# Editing a nanobody against 5-carboxymethyl-2-hydroxymuconate isomerase

The target, 5-carboxymethyl-2-hydroxymuconate isomerase from Budvicia aquatica: MPHIHISFTPNLPAQDNLETFALNLHHAISPVVASGVENFKSYILPLNRIVFGSNDKEKALLRIDIRMYAGRSDEVKQQVAEIIINEAKKLFTDASCTTPTEISVEVRDIEKENSHSALIND

The starting nanobody: EVQLVESGGGLVQPGGSLRLSCAASGGTYSSGWMGWFRQAPGKEREFVAAIILKTGYIAYADSVKGRFTISADNSKNTAYLQMNSLKPEDTAVYYCAKEGKSGDVDWGQGTLVTVSS

Modelled complex:
């Protein structure tokens, strides 16, 4: 049950494409982690304000945190991170995307016994 | 539910080649992904390769890149894994897997590949 948090700064170029980016991540990651696409959830989180380091440079940030049930090897997790980085780079291939942008990715485990859910009106 | 039948496993010397096949029946073959996983004795099952059937996007584990090639023949509902330059560490039971409609994964029974002198 992968959860993907996609946080971004107000000045991020191509932010209108983030829903398509999220869908592309679901399809690309699904086989690598042996979890079907219907198990994936992505959360697109606009950030109102940010502070970078000493706050003396302007840049954009795209931050992707993915959490999945524990049990995948370090090699699989690294491959997931590489997929996310590579898909994210595609967002900024247009020549009009000139804002310096940091892409940051983290892959974490969920302990299955600590994860609970319910369906309403199902 | 898709039923998966693997074939093509066997004993091979280091540097040799094998071709695995996975025939799918009884479900929607043309959507989702199809792939290969392997499990060596005493180790967890690990990802090897997969193909997204609609787009043809392919992913490989780093340990097999450049040596293994996954493909699919939609007319035969079959995925293939061409394994070249085989090493002793490739010894494992190889499982075919197919993404199901509800997010479940259908698994084959496995086929043994042994790479030994």
């Amino acid at each position: 049950m992968p959860h993907i948090h996609i946080s971004f700064t107000p000045n991020l170029p191509a932010q209108d494409n983030l829903e398509t980016f999220a869908l592309n991540l679901h399809h690309a990651i699904s086989p690598v982690v042996a979890s079907g696409v219907e198990n994936f959830k992505s959360y697109i989180l606009p950030l109102n304000r940010i502070v970078f380091g000493s706050n003396d440079k302007e840049k954009a940030l795209l931050r992707i945190d993915i959490r999945m049930y524990a049990g995948r090897s370090d090699e699989v997790k690294q491959q997931v991170a590489e997929i996310i980085i590579n898909e994210a780079k595609k967002l900024f291939t247009d020549a009009s995307c000139t804002t310096p942008t940091e892409i940051s990715v983290e892959v974490r485990d969920i302990e299955k016994e600590n994860s609970h859910s319910a369906l309403i009106n199902d | 539910e898709v039923q998966l039948v693997e074939s093509g496993g066997g004993l091979v010397q280091p540097g040799g080649s094998l071709r695995l096949s996975c025939a799918a029946s009884g479900g929607t073959y043309s959507s989702g992904w199809m792939g290969w996983f392997r499990q060596a004795p005493g180790k967890e099952r690990e990802f090897v390769a997969a193909i997204i059937l609609k787009t043809g996007y392919i992913a490989y584990a780093d340990s097999v890149k450049g040596r293994f090639t996954i493909s699919a023949d939609n007319s035969k509902n079959t995925a293939y894994l061409q394994m070249n330059s085989l090493k002793p560490e490739d010894t494992a039971v190889y499982y075919c897997a197919k993404e199901g409609k509800s997010g479940d994964v259908d698994w084959g029974q496995g086929t043994l590949v042994t790479v030994s002198s």

Residues are numbered sequentially along each chain, not by an antibody scheme. All structures and binding outcomes here were computed, and none was tested experimentally.

The site centred on target residues H26 to N39, two helical stretches joined by the loop A34, S35 and G36. Initially, the nanobody's CDR1 and CDR2 met the first stretch, CDR3 lay along the loop and the second stretch, and framework residues F37, F47 and W107 covered target P31, V32 and A34.

## V to L at position 105

Changing V to L in CDR3 made computed binding go down. Both side chains rested on target A34, but the variant lost binder W107's contact with that alanine. The longer leucine may have crowded its neighbour.

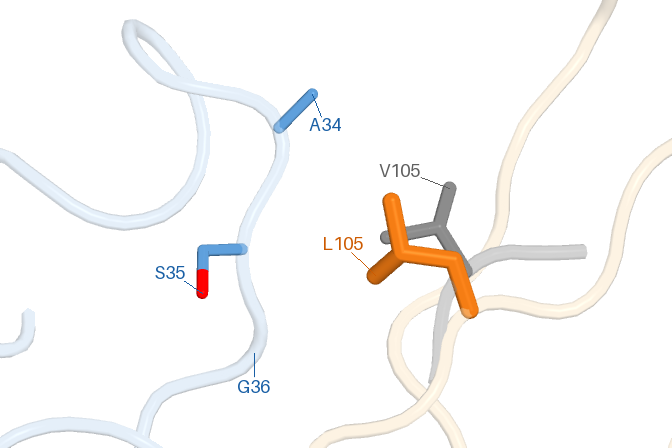
V to L at position 105 beside target A34, S35 and G36, with the old side chain gray, the new one orange and target residues blue, as in all close-ups. Only one of the repeated predictions is pictured each time, with dashes for its possible hydrogen bonds; the text follows the consensus of the predictions, so the two can differ.

## W to D at position 33

With W changed to D in CDR1, predicted affinity decreased sharply, and no reliable complex emerged. Tryptophan had covered target S30, P31 and A34 and hydrogen-bonded to S30. A small, charged aspartate probably could not replace that broad, largely nonpolar surface.

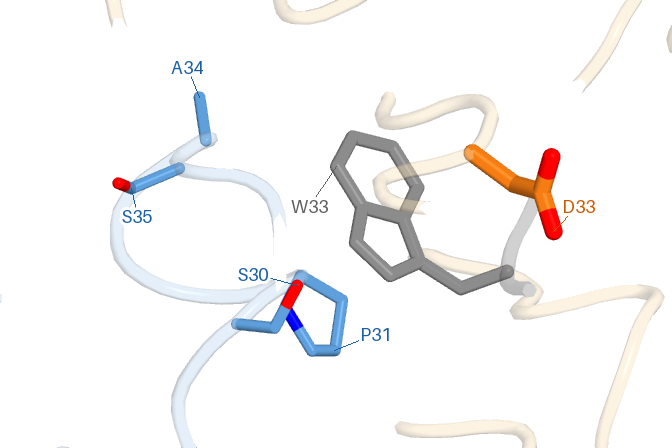
W to D at position 33, near target S30, P31, A34 and S35.

## E to R at position 99, G to S at 103, V to F at 105

These CDR3 edits together ranked far worse, leaving the binding mode uncertain. Binder E99 had hydrogen-bonded to the backbone of target V37, and G103 to target G36 and N39. Charge reversal or added bulk could have disrupted this arrangement, but their effects were inseparable.

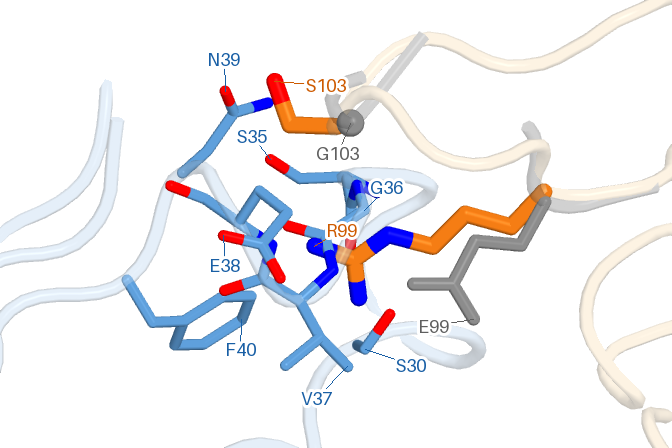
E to R at 99 and G to S at 103, overlaid on the earlier pose near target G36, V37 and N39.

## I to M at position 52

The I to M edit in CDR2 was predicted to be helpful, and this variant became the current lead. Isoleucine had leaned on target H27, whereas methionine lay against P31. Its flexible, unbranched chain may have fitted the proline ring more comfortably.

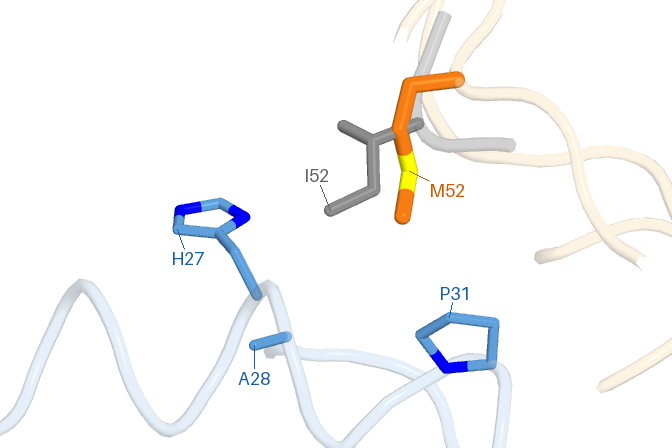
I to M at position 52, with target H27, A28 and P31.

## V to L at position 105, alongside M52

On the new lead, V to L ranked worse. Valine had touched target A34 and S35, while leucine kept only A34. Binder E46 no longer sat near the like-charged target E75, but any relief was apparently insufficient.

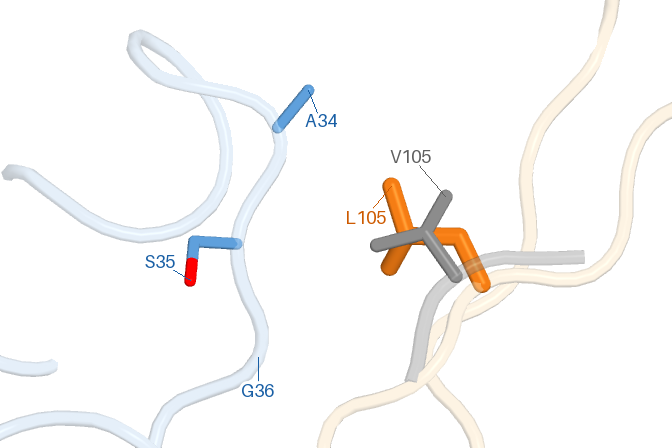
V to L at position 105, by target A34, S35 and G36.

## M to L at position 52, G to F at 103, V to S at 105

This combination was expected to be a much weaker binder and could not be placed with confidence. It put a large ring where glycine had bonded to target G36 and N39, and altered the nonpolar side chains meeting target P31 and A34. Any of these could have contributed.

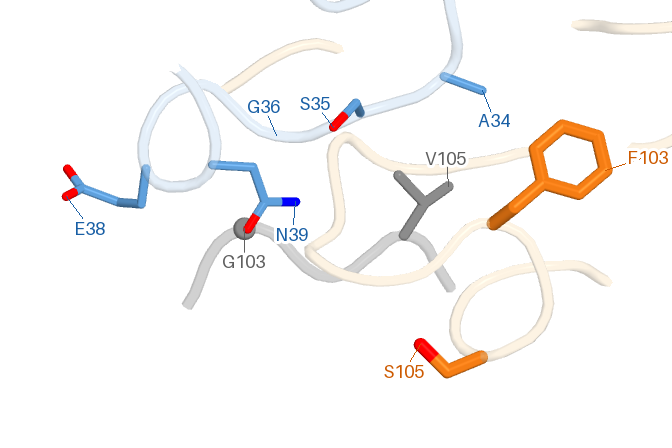
G to F at 103 and V to S at 105, overlaid on the earlier pose near target A34, S35, G36 and N39.

## E to D at position 99

Shortening E to D increased predicted affinity, and the edit was carried forward. Aspartate retained the contact with target G36 and the hydrogen bond to the V37 backbone.

Elsewhere, binder Y29 now packed against and hydrogen-bonded to target E38, while binder W33 switched its hydrogen bond from target S30 to the S35 backbone. Binder V105 left target A34, and the E46 to E75 like-charge pairing disappeared. The shorter acid may have let the loops settle differently.

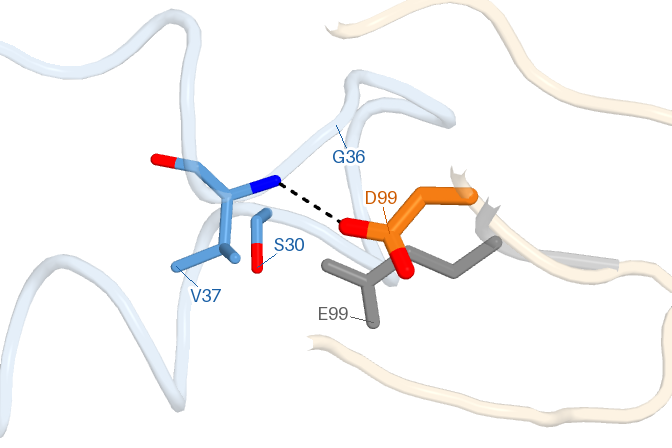
E to D at position 99, facing target S30, G36 and V37.

## V to T at position 105

Replacing V with T was predicted to be very harmful, with no dependable pose. Valine had lain against target S35. Threonine has nearly the same shape but trades a methyl for a hydroxyl, suggesting that this position needed nonpolar character as well as compact size.

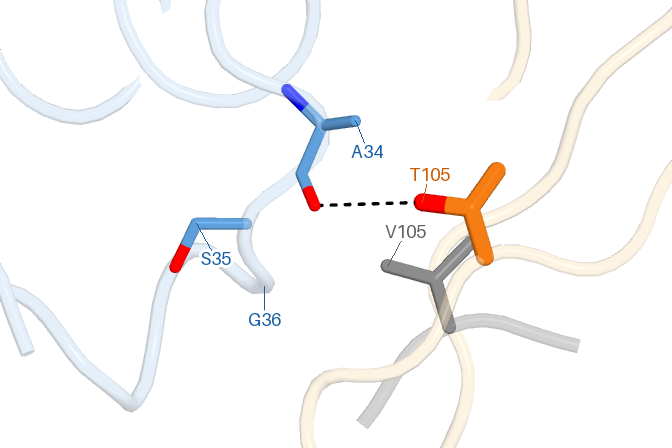
V to T at position 105, next to target A34, S35 and G36.

## W to S at position 33, M to N at 52, V to L at 105

Computed binding fell steeply with these edits, and the complex was not confidently modelled. Small polar residues replaced W33 and M52, which had both covered target P31. Losing that cover was a plausible cause, although leucine at 105 had already been unfavourable alone.

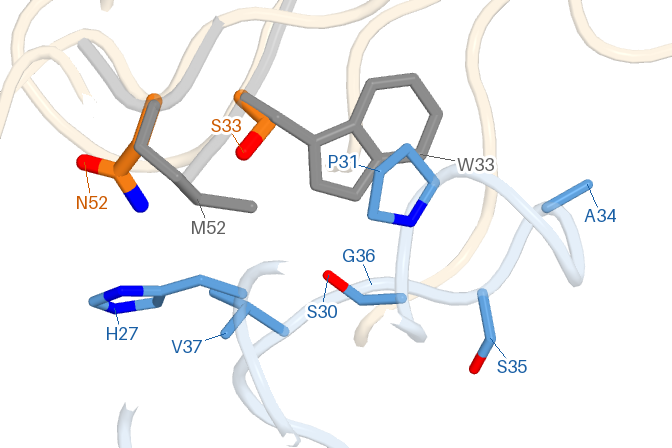
W to S at 33 and M to N at 52, overlaid on the earlier pose near target H27, S30, P31 and A34.

## G to T at position 103

The G to T variant ranked far worse. Threonine touched target N39, but glycine's backbone hydrogen bonds to target G36 and N39 vanished, as did binder Y29's hold on target E38. Having no side chain, glycine probably allowed a close approach or backbone shape that threonine could not.

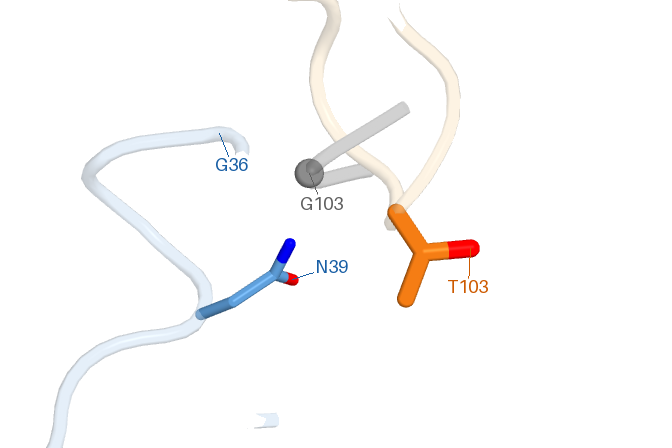
G to T at position 103, with target G36 and N39.

## M to I at position 52, Y to G at 57, G to S at 103

Together these edits greatly decreased predicted affinity. Isoleucine kept methionine's contacts with target H27 and P31, but removing the CDR2 tyrosine gave up its packing against H27 and A28. Serine at 103 retained the backbone bond to target N39 and lost the one to G36, while binder Y29 disengaged from target E38. The cost may have been shared among these losses.

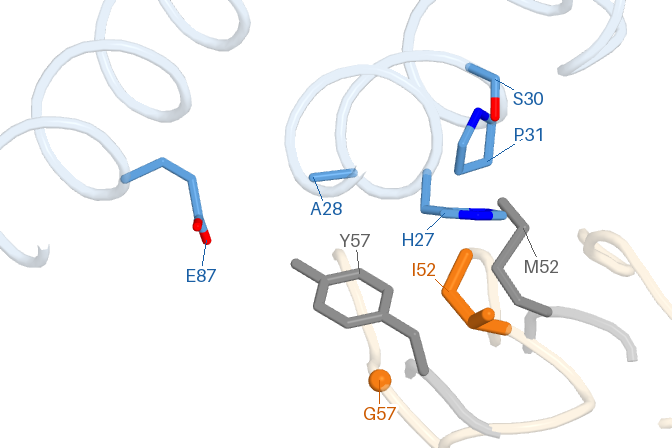
M to I at 52 and Y to G at 57, near target H27, A28 and P31.

## D to F at position 99

Computed binding went far down when D became F, and no trustworthy pose remained. Phenylalanine is bulky and cannot accept the hydrogen bond that aspartate took from the backbone of target V37, which probably made it a poor match.

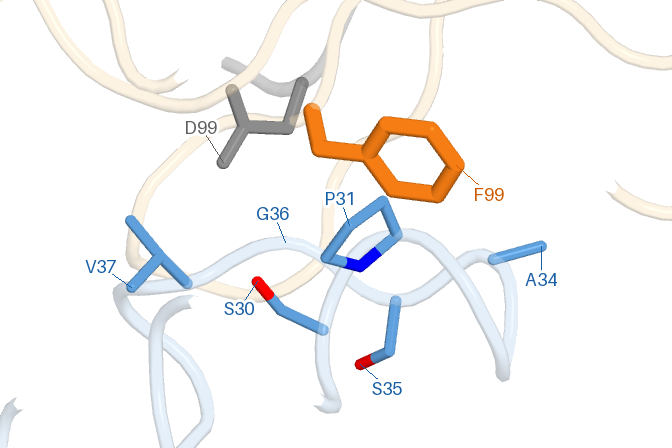
D to F at position 99, overlaid on the earlier pose near target S30, G36 and V37.

## Y to L at position 57

Swapping Y for L was predicted to be harmless but brought no gain, so the lead kept tyrosine. Leucine also covered target H27 and A28, although binder Y29 stopped packing against target E38. An aromatic ring therefore seemed dispensable at 57, provided a sizeable nonpolar surface remained.

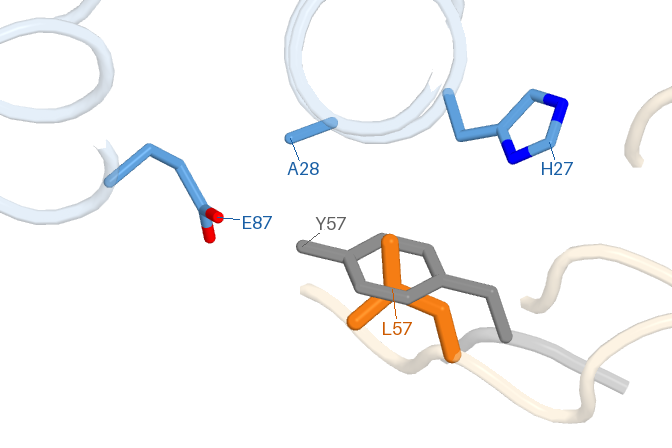
Y to L at position 57, with target H27, A28 and E87.

## Y to R at position 29

The Y to R edit in CDR1 gave a weaker expected binder. Tyrosine had offered target E38 both packing and a hydrogen bond. Arginine made no lasting target contact, a reminder that opposite charges alone do not guarantee a salt bridge.

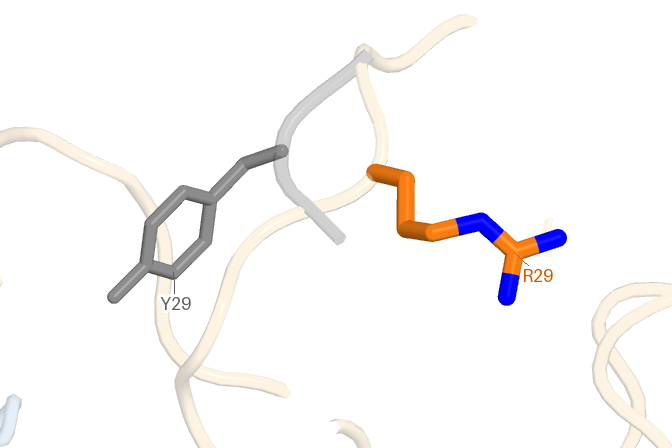
Y to R at position 29, with the old binder overlaid on the new pose and no target residue near enough to draw.

## M to Y at position 52, Y to W at 57, S to Q at 102

Computed binding went up with these edits, and all were kept in the current lead. Binder Y52 gave up methionine's contact with target P31, but packed against H27 and hydrogen-bonded to its backbone. W57 still covered target H27 and A28, while Q102 in CDR3, like the serine before it, only grazed target N39.

Binder W33 regained its hydrogen bond to target S30 while losing its contacts with A34 and S35, and framework E44 bonded to target S73. The aromatic pair around H27 was a plausible source of the gain, but no edit was tested alone.

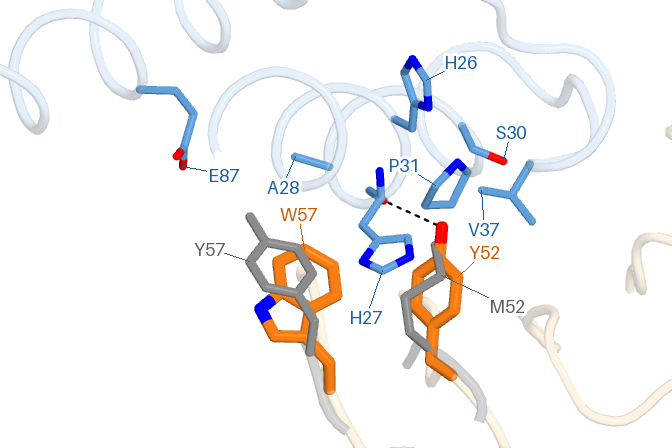
M to Y at 52 and Y to W at 57, around target H27, A28 and P31.

## D to E at position 99

Returning D to E left predicted affinity essentially unchanged, and aspartate stayed. Both acids made the same contacts with target G36 and V37. Binder W33 recovered target A34, whereas binder Y29 and E44 lost target E38 and S73. Aspartate's earlier advantage apparently depended on the surrounding residues.

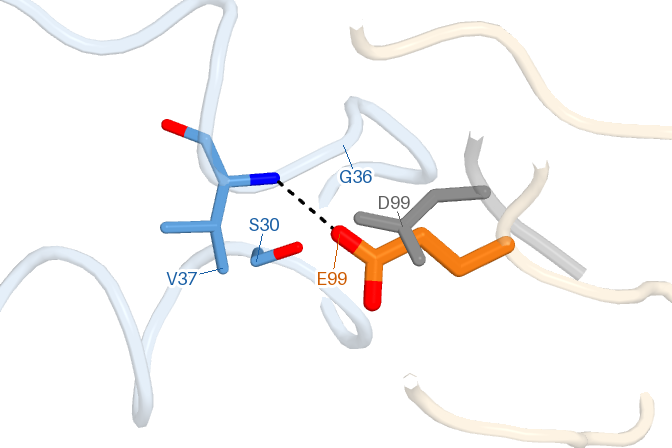
D to E at position 99, beside target S30, G36 and V37.

## Y to F at position 29, S to R at 30, W to Y at 57

This variant ranked much worse. Binder F29, lacking tyrosine's hydroxyl, lost target E38, and neither serine nor arginine at binder position 30 engaged the target steadily. Y57 only brushed target H27 and A28, and binder E44's bond to target S73 disappeared. No single edit could be blamed.

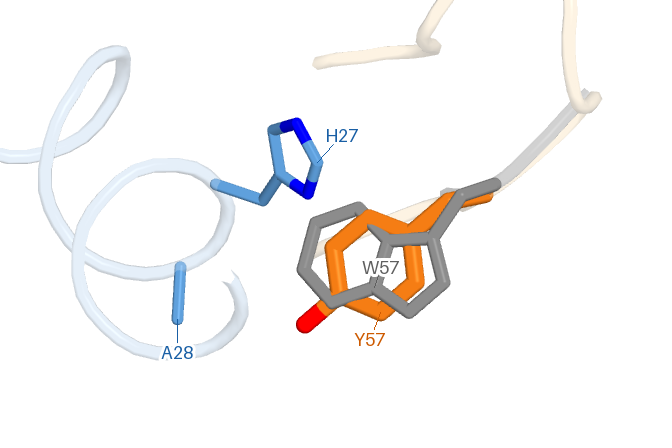
W to Y at position 57, with target H27 and A28.

## W to Y at position 33, W to N at 57, V to H at 105

These edits were predicted to be strongly harmful and yielded no convincing complex. They shrank the side chains covering target P31 and H27 and put a polar ring where valine had met target S35. Reduced nonpolar packing was a possible explanation.

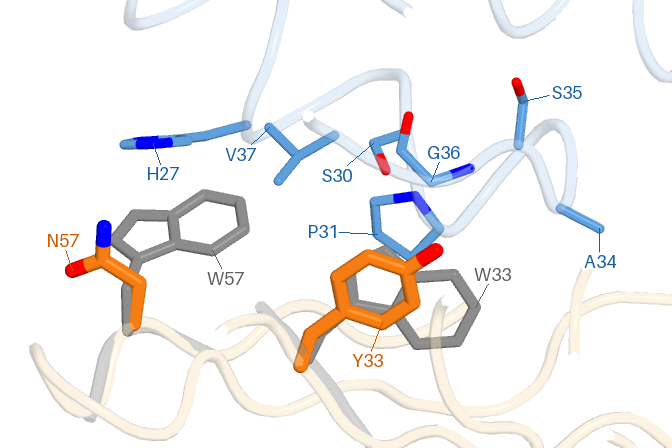
W to Y at 33 and W to N at 57, overlaid on the earlier pose near target H27, S30 and P31.

## Y to N at position 29, G to V at 32, G to Q at 103

Predicted affinity dropped sharply, and the binder's placement became uncertain. The edits removed the ring that met target E38 and added side chains to glycines near target V37 and G36. Given threonine's result, losing G103 was a likely contributor.

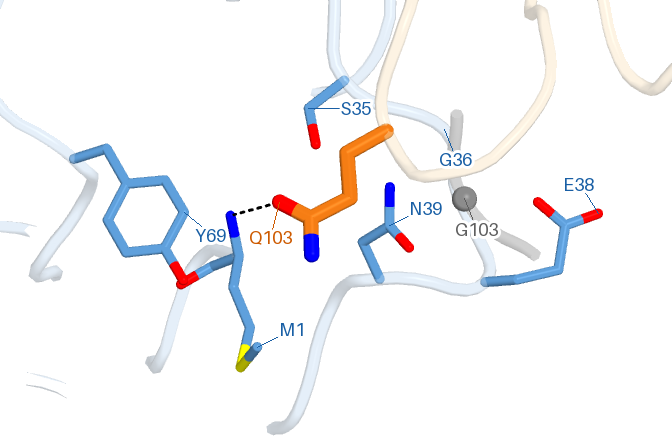
G to Q at position 103, near target S35, G36, E38 and N39.

## The final design

The best design overall carried I to Y at position 52, Y to W at 57, E to D at 99 and S to Q at 102. It ranked far better than the start, with a confidently predicted interface.

Its sequence: EVQLVESGGGLVQPGGSLRLSCAASGGTYSSGWMGWFRQAPGKEREFVAAIYLKTGWIAYADSVKGRFTISADNSKNTAYLQMNSLKPEDTAVYYCAKDGKQGDVDWGQGTLVTVSS

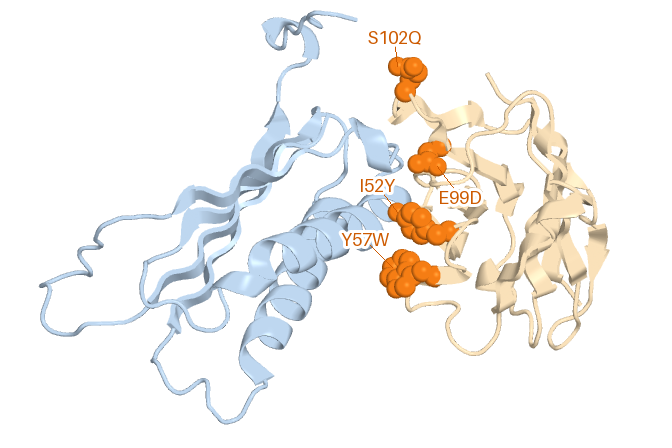
The final complex, with the target pale blue, the binder pale orange and side chains that differ from the start as orange spheres.

## What this target wants from a binder

The predictions favoured broad, largely nonpolar cover over target H27 to A34. Binder W33 lay across target S30 and P31, supported by F37, F47, A50 and W107, whose roles were not tested by editing. Y52 and W57 met target H27 in the best design, although leucine at 57 had matched tyrosine in an earlier lead.

Along target S35 to N39, the predictions favoured a close CDR3 fit: an acid at binder position 99 for the V37 backbone, glycine at 103 for backbone hydrogen bonds, and valine at 105. Tyrosine at 29 added a useful contact with target E38.

The edits to avoid, on these predictions, were a small charged residue at 33, a bulky nonpolar ring at 99, a side chain at 103, a longer or more polar residue at 105, and arginine at 29.